Side chain choices for a nanobody against a bacterial DUF3253 protein

The target is a bacterial DUF3253 domain-containing protein, and the sequence here may be just one domain of it. The binding site spans a helix face, a short strand, proline-rich loops and the C-terminal tail.

Target sequence: MTGPHAQAVYLSAMTPTDEEIAQMLLQLARSRGPGKTFCPSEAARALTSDWRPLMPRIRDVAAALPLIATQKGIPVDPVNARGPIRLRLAPDPDQGRRASRG

Starting nanobody (VHH): EVQLVESGGGLVQPGGSLRLSCAASGFQLSFYHMSWVRQAPGKGLEWIGYINLEGKASYNPSLKSLVTISRDNSKNTLYLQMNSLRAEDTATYYCAKEVFIRRGGGYGWYMDYWGQGTTVTVSS

Predicted complex (target, then binder):
Amino acid sequence: MTGPHAQAVYLSAMTPTDEEIAQMLLQLARSRGPGKTFCPSEAARALTSDWRPLMPRIRDVAAALPLIATQKGIPVDPVNARGPIRLRLAPDPDQGRRASRG
Amino acid sequence: EVQLVESGGGLVQPGGSLRLSCAASGFQLSFYHMSWVRQAPGKGLEWIGYINLEGKASYNPSLKSLVTISRDNSKNTLYLQMNSLRAEDTATYYCAKEVFIRRGGGYGWYMDYWGQGTTVTVSS
């Protein structure tokens, strides 16, 4: 039995929740400050010693948070991009923005 | 399932005050920017302000003196305090969850979930 199911069963015995991942990512982003990047593995390493298996979940959680993912300074999709990414806190919205639904 | 439920609307006299609530479920309110938006009868949407991840609010400059946005993370609830209300503040008030997502070639802020709204009527 190989694949995500077997790995998920093993990890669920000792692994952090999506909420804990989100909180760590946002804590790292806020501590670096606006415009500064960090590596997503910093969040994984802060949460568990066997961090490499956590990396796909880290990137999935990051995609739902107000973070920007980049490669060589170019914005990318944190889930689908191949290779290492950097994350940073999204900028606050513009003060004069207009509301829209949709 | 993400849900936002506004409450606290009603009839209030000019000069009065009102506090609106927005109960969130299905997500942690503190992980996202949250906005208040209103729509007066027959008019377009008007953005009121947002609260950021650290709990700091920012406002539409034309409304800044009249409103205060706050939240209580333990209750997963967003608030809008309105003071010195006038007839032109009559509107349906919505809370909205913000996302910062990539569309096309860049990132932008969008409101992906809205509540049903609560109606405030300011009248003598």
């Amino acid at each position: 039995m190989t694949g995500p199911h077997a790995q998920a069963v093993y990890l669920s015995a000792m692994t952090p929740t999506d909420e804990e991942i989100a909180q760590m990512l946002l804590q790292l982003a806020r501590s670096r400050g606006p415009g500064k990047t960090f590596c997503p593995s910093e969040a994984a390493r802060a949460l568990t010693s066997d961090w490499r298996p956590l990396m796909p979940r880290i990137r999935d959680v990051a995609a739902a948070l107000p973070l920007i993912a980049t490669q060589k300074g170019i914005p990318v999709d944190p889930v689908n991009a191949r290779g290492p990414i950097r994350l940073r806190l999204a900028p606050d919205p513009d003060q004069g923005r207009r509301a829209s639904r949709g | 399932e993400v849900q936002l439920v506004e409450s606290g609307g009603g009839l209030v006299q000019p000069g009065g005050s009102l506090r609106l609530s927005c109960a969130a479920s299905g997500f942690q309110l503190s992980f996202y920017h949250m906005s208040w938006v209103r729509q007066a009868p027959g008019k377009g949407l008007e953005w009121i302000g947002y609260i950021n991840l650290e709990g700091k609010a920012s406002y539409n400059p034309s409304l800044k003196s009249l409103v205060t946005i706050s939240r209580d993370n333990s209750k997963n609830t967003l608030y809008l305090q309105m003071n010195s209300l006038r007839a032109e503040d009559t509107a349906t008030y919505y809370c909205a969850k913000e996302v910062f997502i990539r569309r096309g070639g860049g990132y932008g802020w969008y409101m992906d979930y809205w509540g049903q709204g609560t109606t405030v009527t300011v009248s003598s």

Numbering runs sequentially along each chain and follows no antibody scheme. All structures and binding changes here are computed predictions that no experiment has confirmed. Each step makes one or two swaps in the nanobody and is compared with the reference, meaning the best design so far.

Step 1 combines Y59R in CDR2 with Y107H in CDR3. Y59 only grazes target Q95, while Y107 rests on target I68 and P75 and hydrogen bonds to the backbone of A69 and V76. The pair underperforms in silico and is dropped. No reliable pose emerges. Histidine may be too short to replace the tyrosine's bonds, but either swap could be responsible.

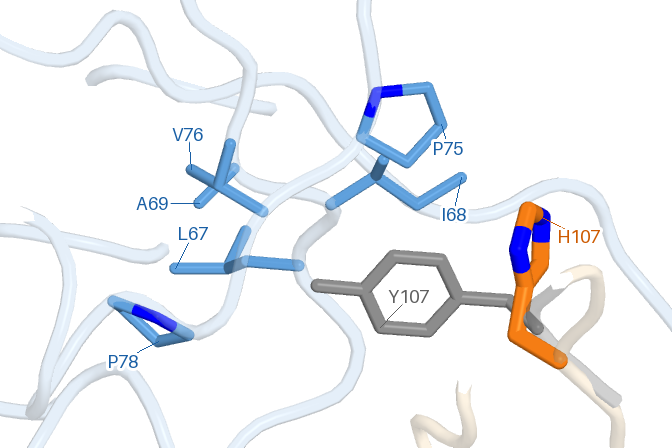
Y107H near target I68, A69, P75 and V76, with the old side chain gray, the new one orange and target residues blue. Dashes in these pictures mark polar contacts in a single prediction; the discussion ignores those that don't recur across predictions.

Step 2 tries Y50K and F100K. In CDR2, Y50 lies against target D92 and P93 and hydrogen bonds to D92. In CDR3, F100 covers target P66, I68, A90 and P91. This variant is predicted to bind much more weakly, and its placement is too uncertain to read contacts from. Flexible, charged lysines are probably poor substitutes for rings on this largely nonpolar surface.

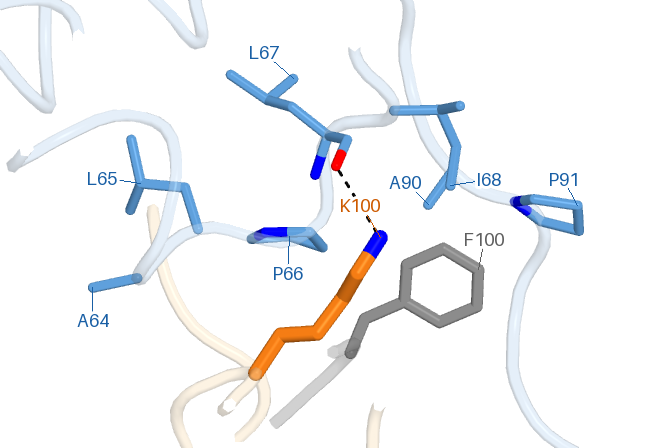
F100K beside target P66, I68, A90 and P91.

Step 3 pairs Y50R with W109Y. Y50 again starts on target D92 and P93, while W109 in CDR3 contacts target P66, A90 and P93 and hydrogen bonds to the P91 backbone. Predicted binding is weaker, so the start remains the reference. There is no trustworthy pose, though reduced aromatic cover around target P93 is a reasonable guess at the cause.

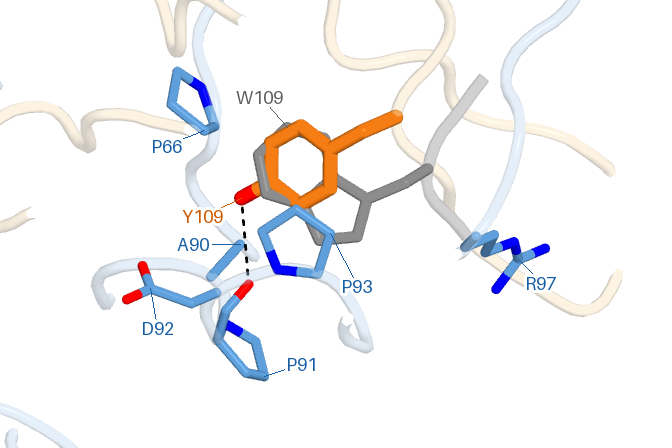
W109Y among target P66, A90, P91 and P93.

Step 4 makes H33Y in CDR1 and R102Q in CDR3. H33 touches target D92 and P93, and R102 leans on target V76. The result outperforms the reference in silico by a wide margin, and both swaps carry forward. Y33 keeps the old contacts, reaches target P66 and hydrogen bonds to D92. Q102 meets target I68, A69 and P78 and bonds to the backbone of A69 and V76. Meanwhile the nanobody loses the Y50 bond to D92, the Y107 bond to A69 and the F100 contact with P66. The new interactions seem to outweigh those losses, though neither swap can be credited alone.

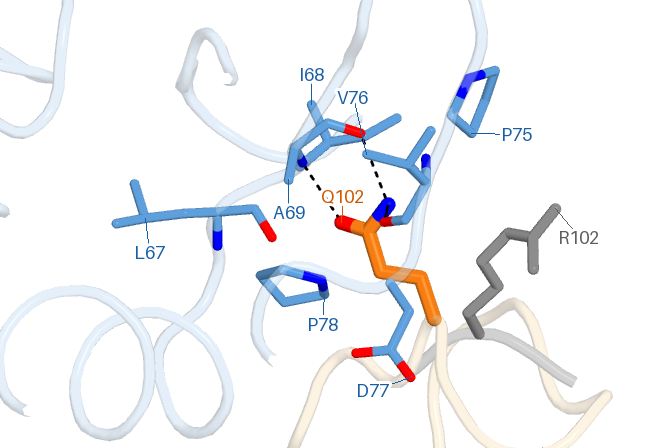
R102Q near target I68, A69, V76 and P78.

Step 5 combines Y50R with E54D, both in CDR2. Y50 still rests on target D92 and P93, and E54 forms a salt bridge with target R30. The combination underperforms badly in silico. R50 retains only P93 and sits close to the like charge of target R97, while the shorter D54 holds no stable contact. Nanobody L45, W47 and S58 also lose contacts with the tail. Repulsion and the missing salt bridge may both contribute.

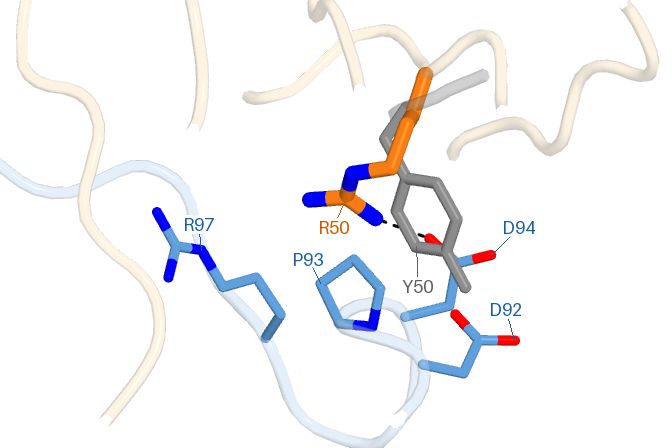
Y50R beside target D92, P93 and R97.

Step 6 is Q102L alone, replacing the glutamine that touches target I68, A69 and P78 and bonds to the A69 and V76 backbone. The leucine variant is predicted to bind more tightly and becomes the reference. L102 lies along target P75, V76 and D77, and nanobody Y107 regains its bonds to A69 and V76. Leucine plausibly supplies nonpolar contact without competing for the backbone groups that Y107 uses.

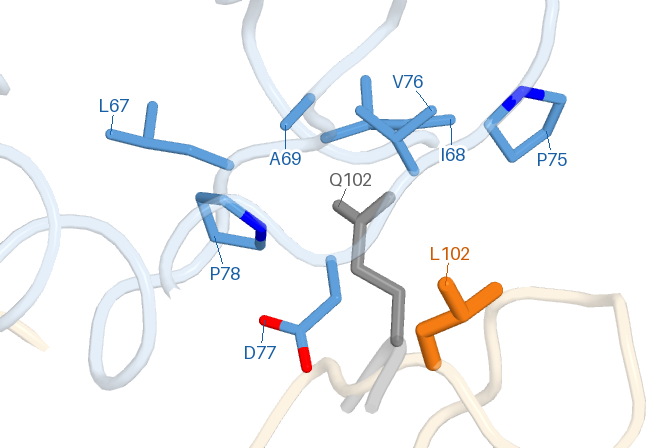
Q102L with target A69, P75, V76 and D77.

Step 7 introduces S30V and W109E. S30 in CDR1 makes only glancing contact with target R30, whereas W109 sits among target P66, A90 and P93 and bonds to P91. Computed binding is far weaker, with no dependable pose. Placing a carboxylate where the indole met prolines is the likelier cause, although S30V is not tested separately.

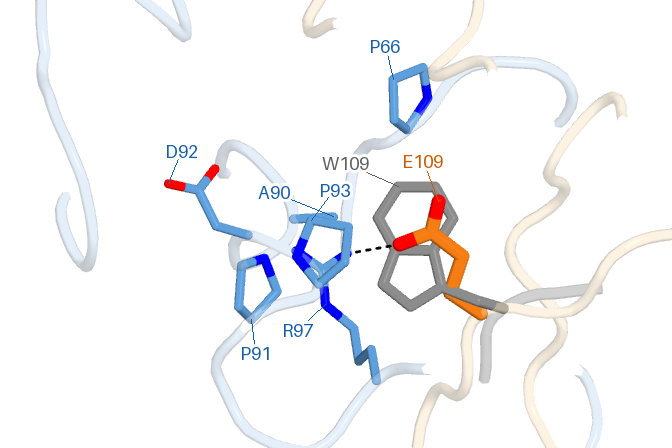
W109E near target P66, A90, P91 and P93.

Step 8 tests S35W with L53V. S35 in CDR1 brushes target R97, and L53 in CDR2 touches target P66. In silico, this design falls well short of the reference. W35 reaches target P93, V53 meets target L26, and the nanobody shifts. Its F31 trades target Q23 and L26 for D18, and its Y32 leaves L65, although its E54 and F100 gain contacts with R30 and P66. The bulky tryptophan may be pushing CDR1 out of position.

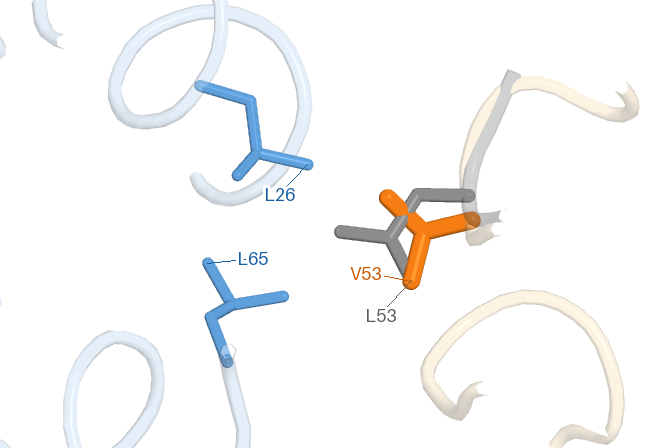
L53V near target L26 and L65, with the old binder laid onto the new pose.

Step 9 joins Y50R to L102Q. Y50 lies on target D92 and P93, and L102 on target P75, V76 and D77. The prediction is much weaker binding. R50 touches only P93, Q102 contacts target I68 and bonds to the A69 backbone, and nanobody Y32, V37 and L45 lose contacts. Glutamine already ranked below leucine in step 6, so it probably explains part of the drop.

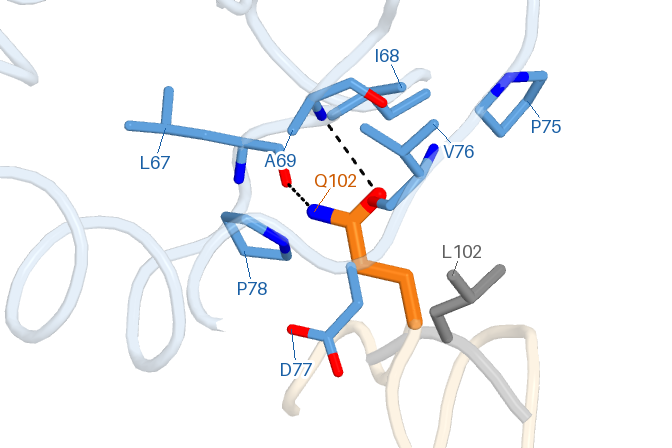
L102Q beside target I68, A69, P75, V76 and D77.

Step 10 makes the single swap S35G, at the serine that just reaches target R97. It underperforms heavily in silico. G35 has no lasting target contact, and framework L45 loses target A99 and S100. These small changes hardly explain the size of the effect. Glycine might loosen the nanobody strand that supports the binding face.

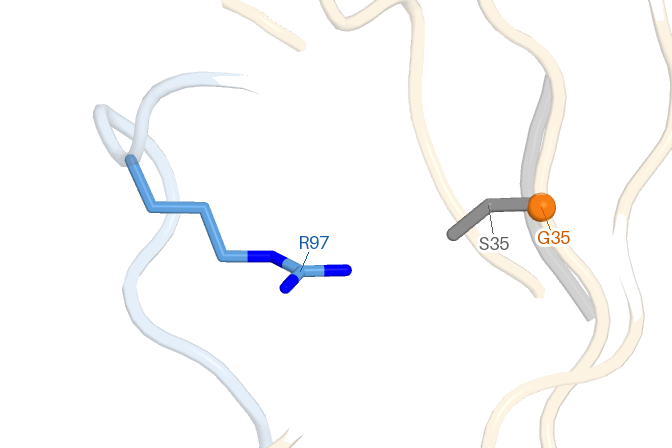
S35G next to target R97.

Step 11 takes Y50R by itself, replacing the ring that lies over target D92 and P93. The variant is predicted to bind far more weakly. R50 keeps P93 but not D92, nanobody S58 loses its bond to target Q95, and L45 leaves target S100. This swap is therefore enough for a large penalty. A nearby aspartate does not guarantee arginine a salt bridge, and the ring's fit seems to matter more.

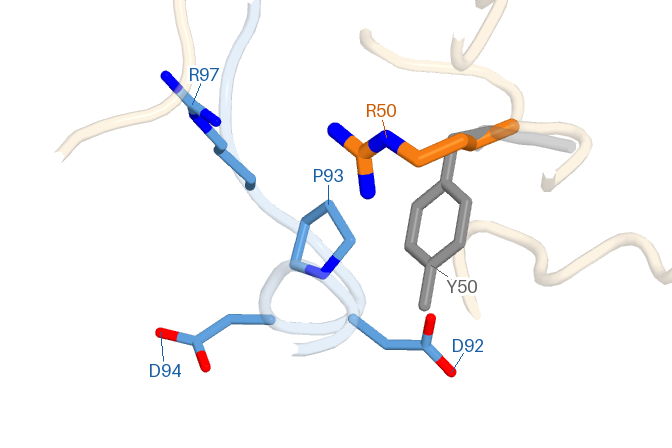
Y50R with target D92, P93, D94 and R97.

Step 12 changes two CDR3 aromatics through Y107G and W109Y. Y107 engages target I68, P75 and the A69 and V76 backbone, and W109 engages target P66, A90, P93 and the P91 backbone. The reference far outperforms this pair in silico. G107 makes no persistent contact, and Y109 keeps P93 and the P91 bond but gives up P66 and A90. Nanobody W47 and L102 also lose contacts. Reduced cover on both patches is the likely reason.

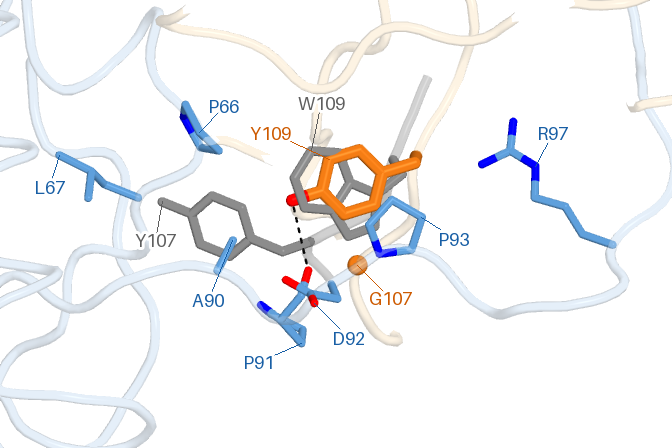
W109Y and Y107G, shown with target P66, L67, A90, P91 and P93.

Step 13 brings in Q28V and L53I. Q28 in CDR1 touches and hydrogen bonds to target E19, and L53 rests on target P66. Tighter binding is predicted, and this becomes the reference. V28 stays against E19 without the bond, I53 contacts L26 and R30 on the target helix, and nanobody E54 now also presses against R30. A closer fit to the helix may outweigh the lost hydrogen bond, though the two swaps cannot be separated.

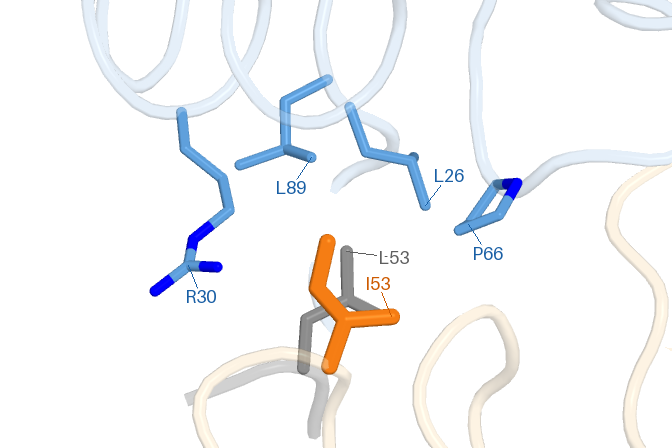
L53I among target L26, R30, P66 and L89.

Step 14 is Y50H. In this reference, Y50 contacts target D92 and P93 and once again hydrogen bonds to D92. Histidine underperforms in silico, keeping only the P93 contact. The smaller ring apparently still covers the proline but cannot reach the aspartate as tyrosine does.

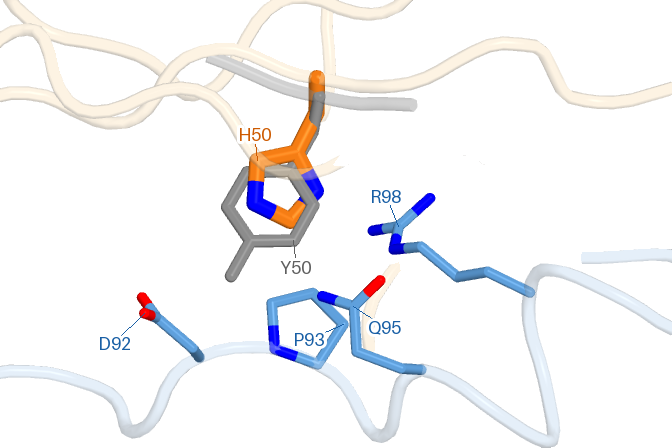
Y50H near target D92, P93 and Q95.

Step 15 combines V28T with Y50R. V28 touches target E19, and Y50 has its contacts with target D92 and P93, including the hydrogen bond. Modelled binding weakens sharply. T28 gains a hydrogen bond to E19, while R50 again holds only P93. Given step 11, the arginine probably accounts for much of the loss, leaving the effect of threonine unclear.

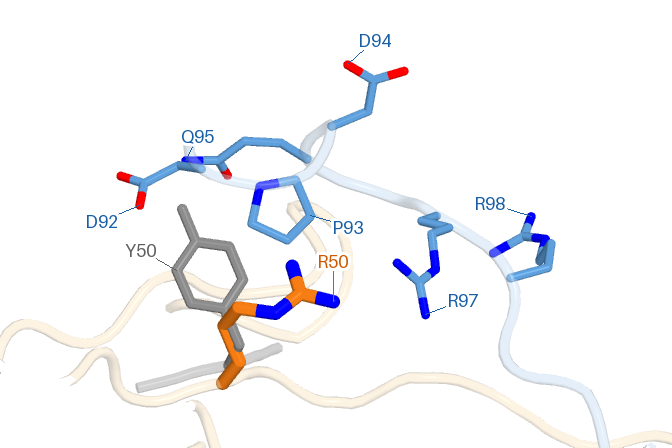
Y50R alongside target D92, P93, Q95 and R97.

Step 16 applies I53W and W109E. I53 sits on target L26 and R30, and W109 on target P66, A90 and P93, with its bond to P91. The variant strongly underperforms in silico. W53 keeps the helix contacts and adds target P66 and L89, and E109 forms a salt bridge with target R97. However, the pose moves, taking nanobody Y33 off D92 and P93 and Y50 off D92. The added contacts seem unable to make up for disturbing this aromatic cluster.

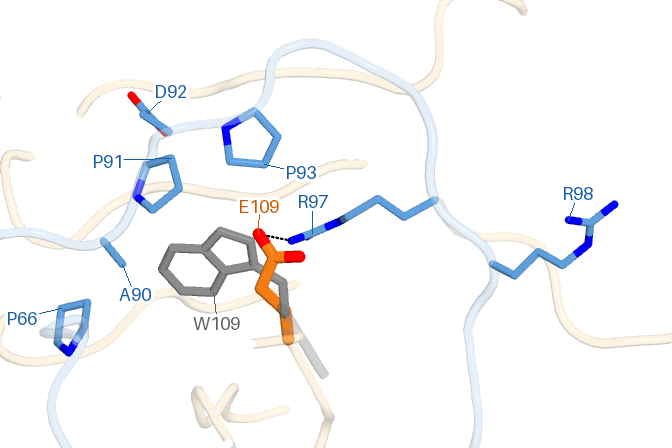
W109E with target P66, P91, D92, P93 and R97.

The best design overall is the one from step 13. It carries Q28V, H33Y, L53I and R102L, has a confidently modelled interface, and is predicted to bind much more tightly than the start.

Final nanobody: EVQLVESGGGLVQPGGSLRLSCAASGFVLSFYYMSWVRQAPGKGLEWIGYINIEGKASYNPSLKSLVTISRDNSKNTLYLQMNSLRAEDTATYYCAKEVFILRGGGYGWYMDYWGQGTTVTVSS

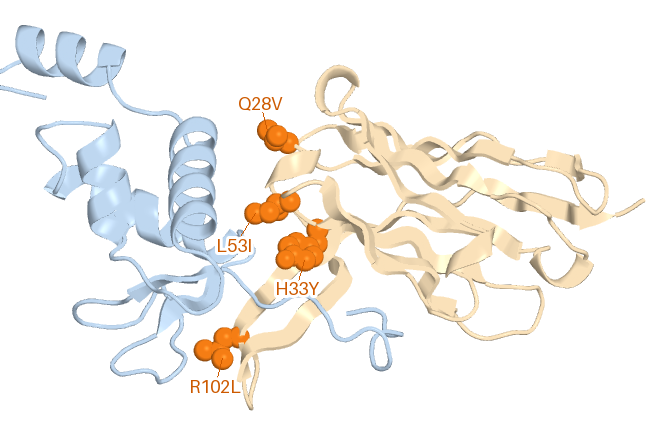
The whole final complex, with the target pale blue, the binder pale orange and side chains that differ from the start as orange spheres.

Against this target, the predictions favor aromatic rings around the proline-rich loops. Nanobody Y33 and Y50 cover target P93 and hydrogen bond to D92, W109 spans P66, A90 and P93, and F100 covers I68, A90 and P91. Tyrosine at 50 has the most direct support, since the others change only in paired swaps. At target A69 and V76, the preferred arrangement has nanobody Y107 making the backbone bonds, with a nonpolar leucine at 102 beside it. Along the target helix, it has hydrophobic V28, F31 and I53 from the nanobody, plus E54 to pair with target R30.

The predictions argue against arginine or histidine at nanobody position 50 and glycine at 35, where serine is best kept despite its slight contact. Designs with a charge at 100 or 109, a smaller side chain at 107 or 109, or tryptophan at 35 also fare poorly in silico, though each carries a second swap. An extra hydrogen bond or salt bridge is not expected to help if it costs the aromatic residues their contacts.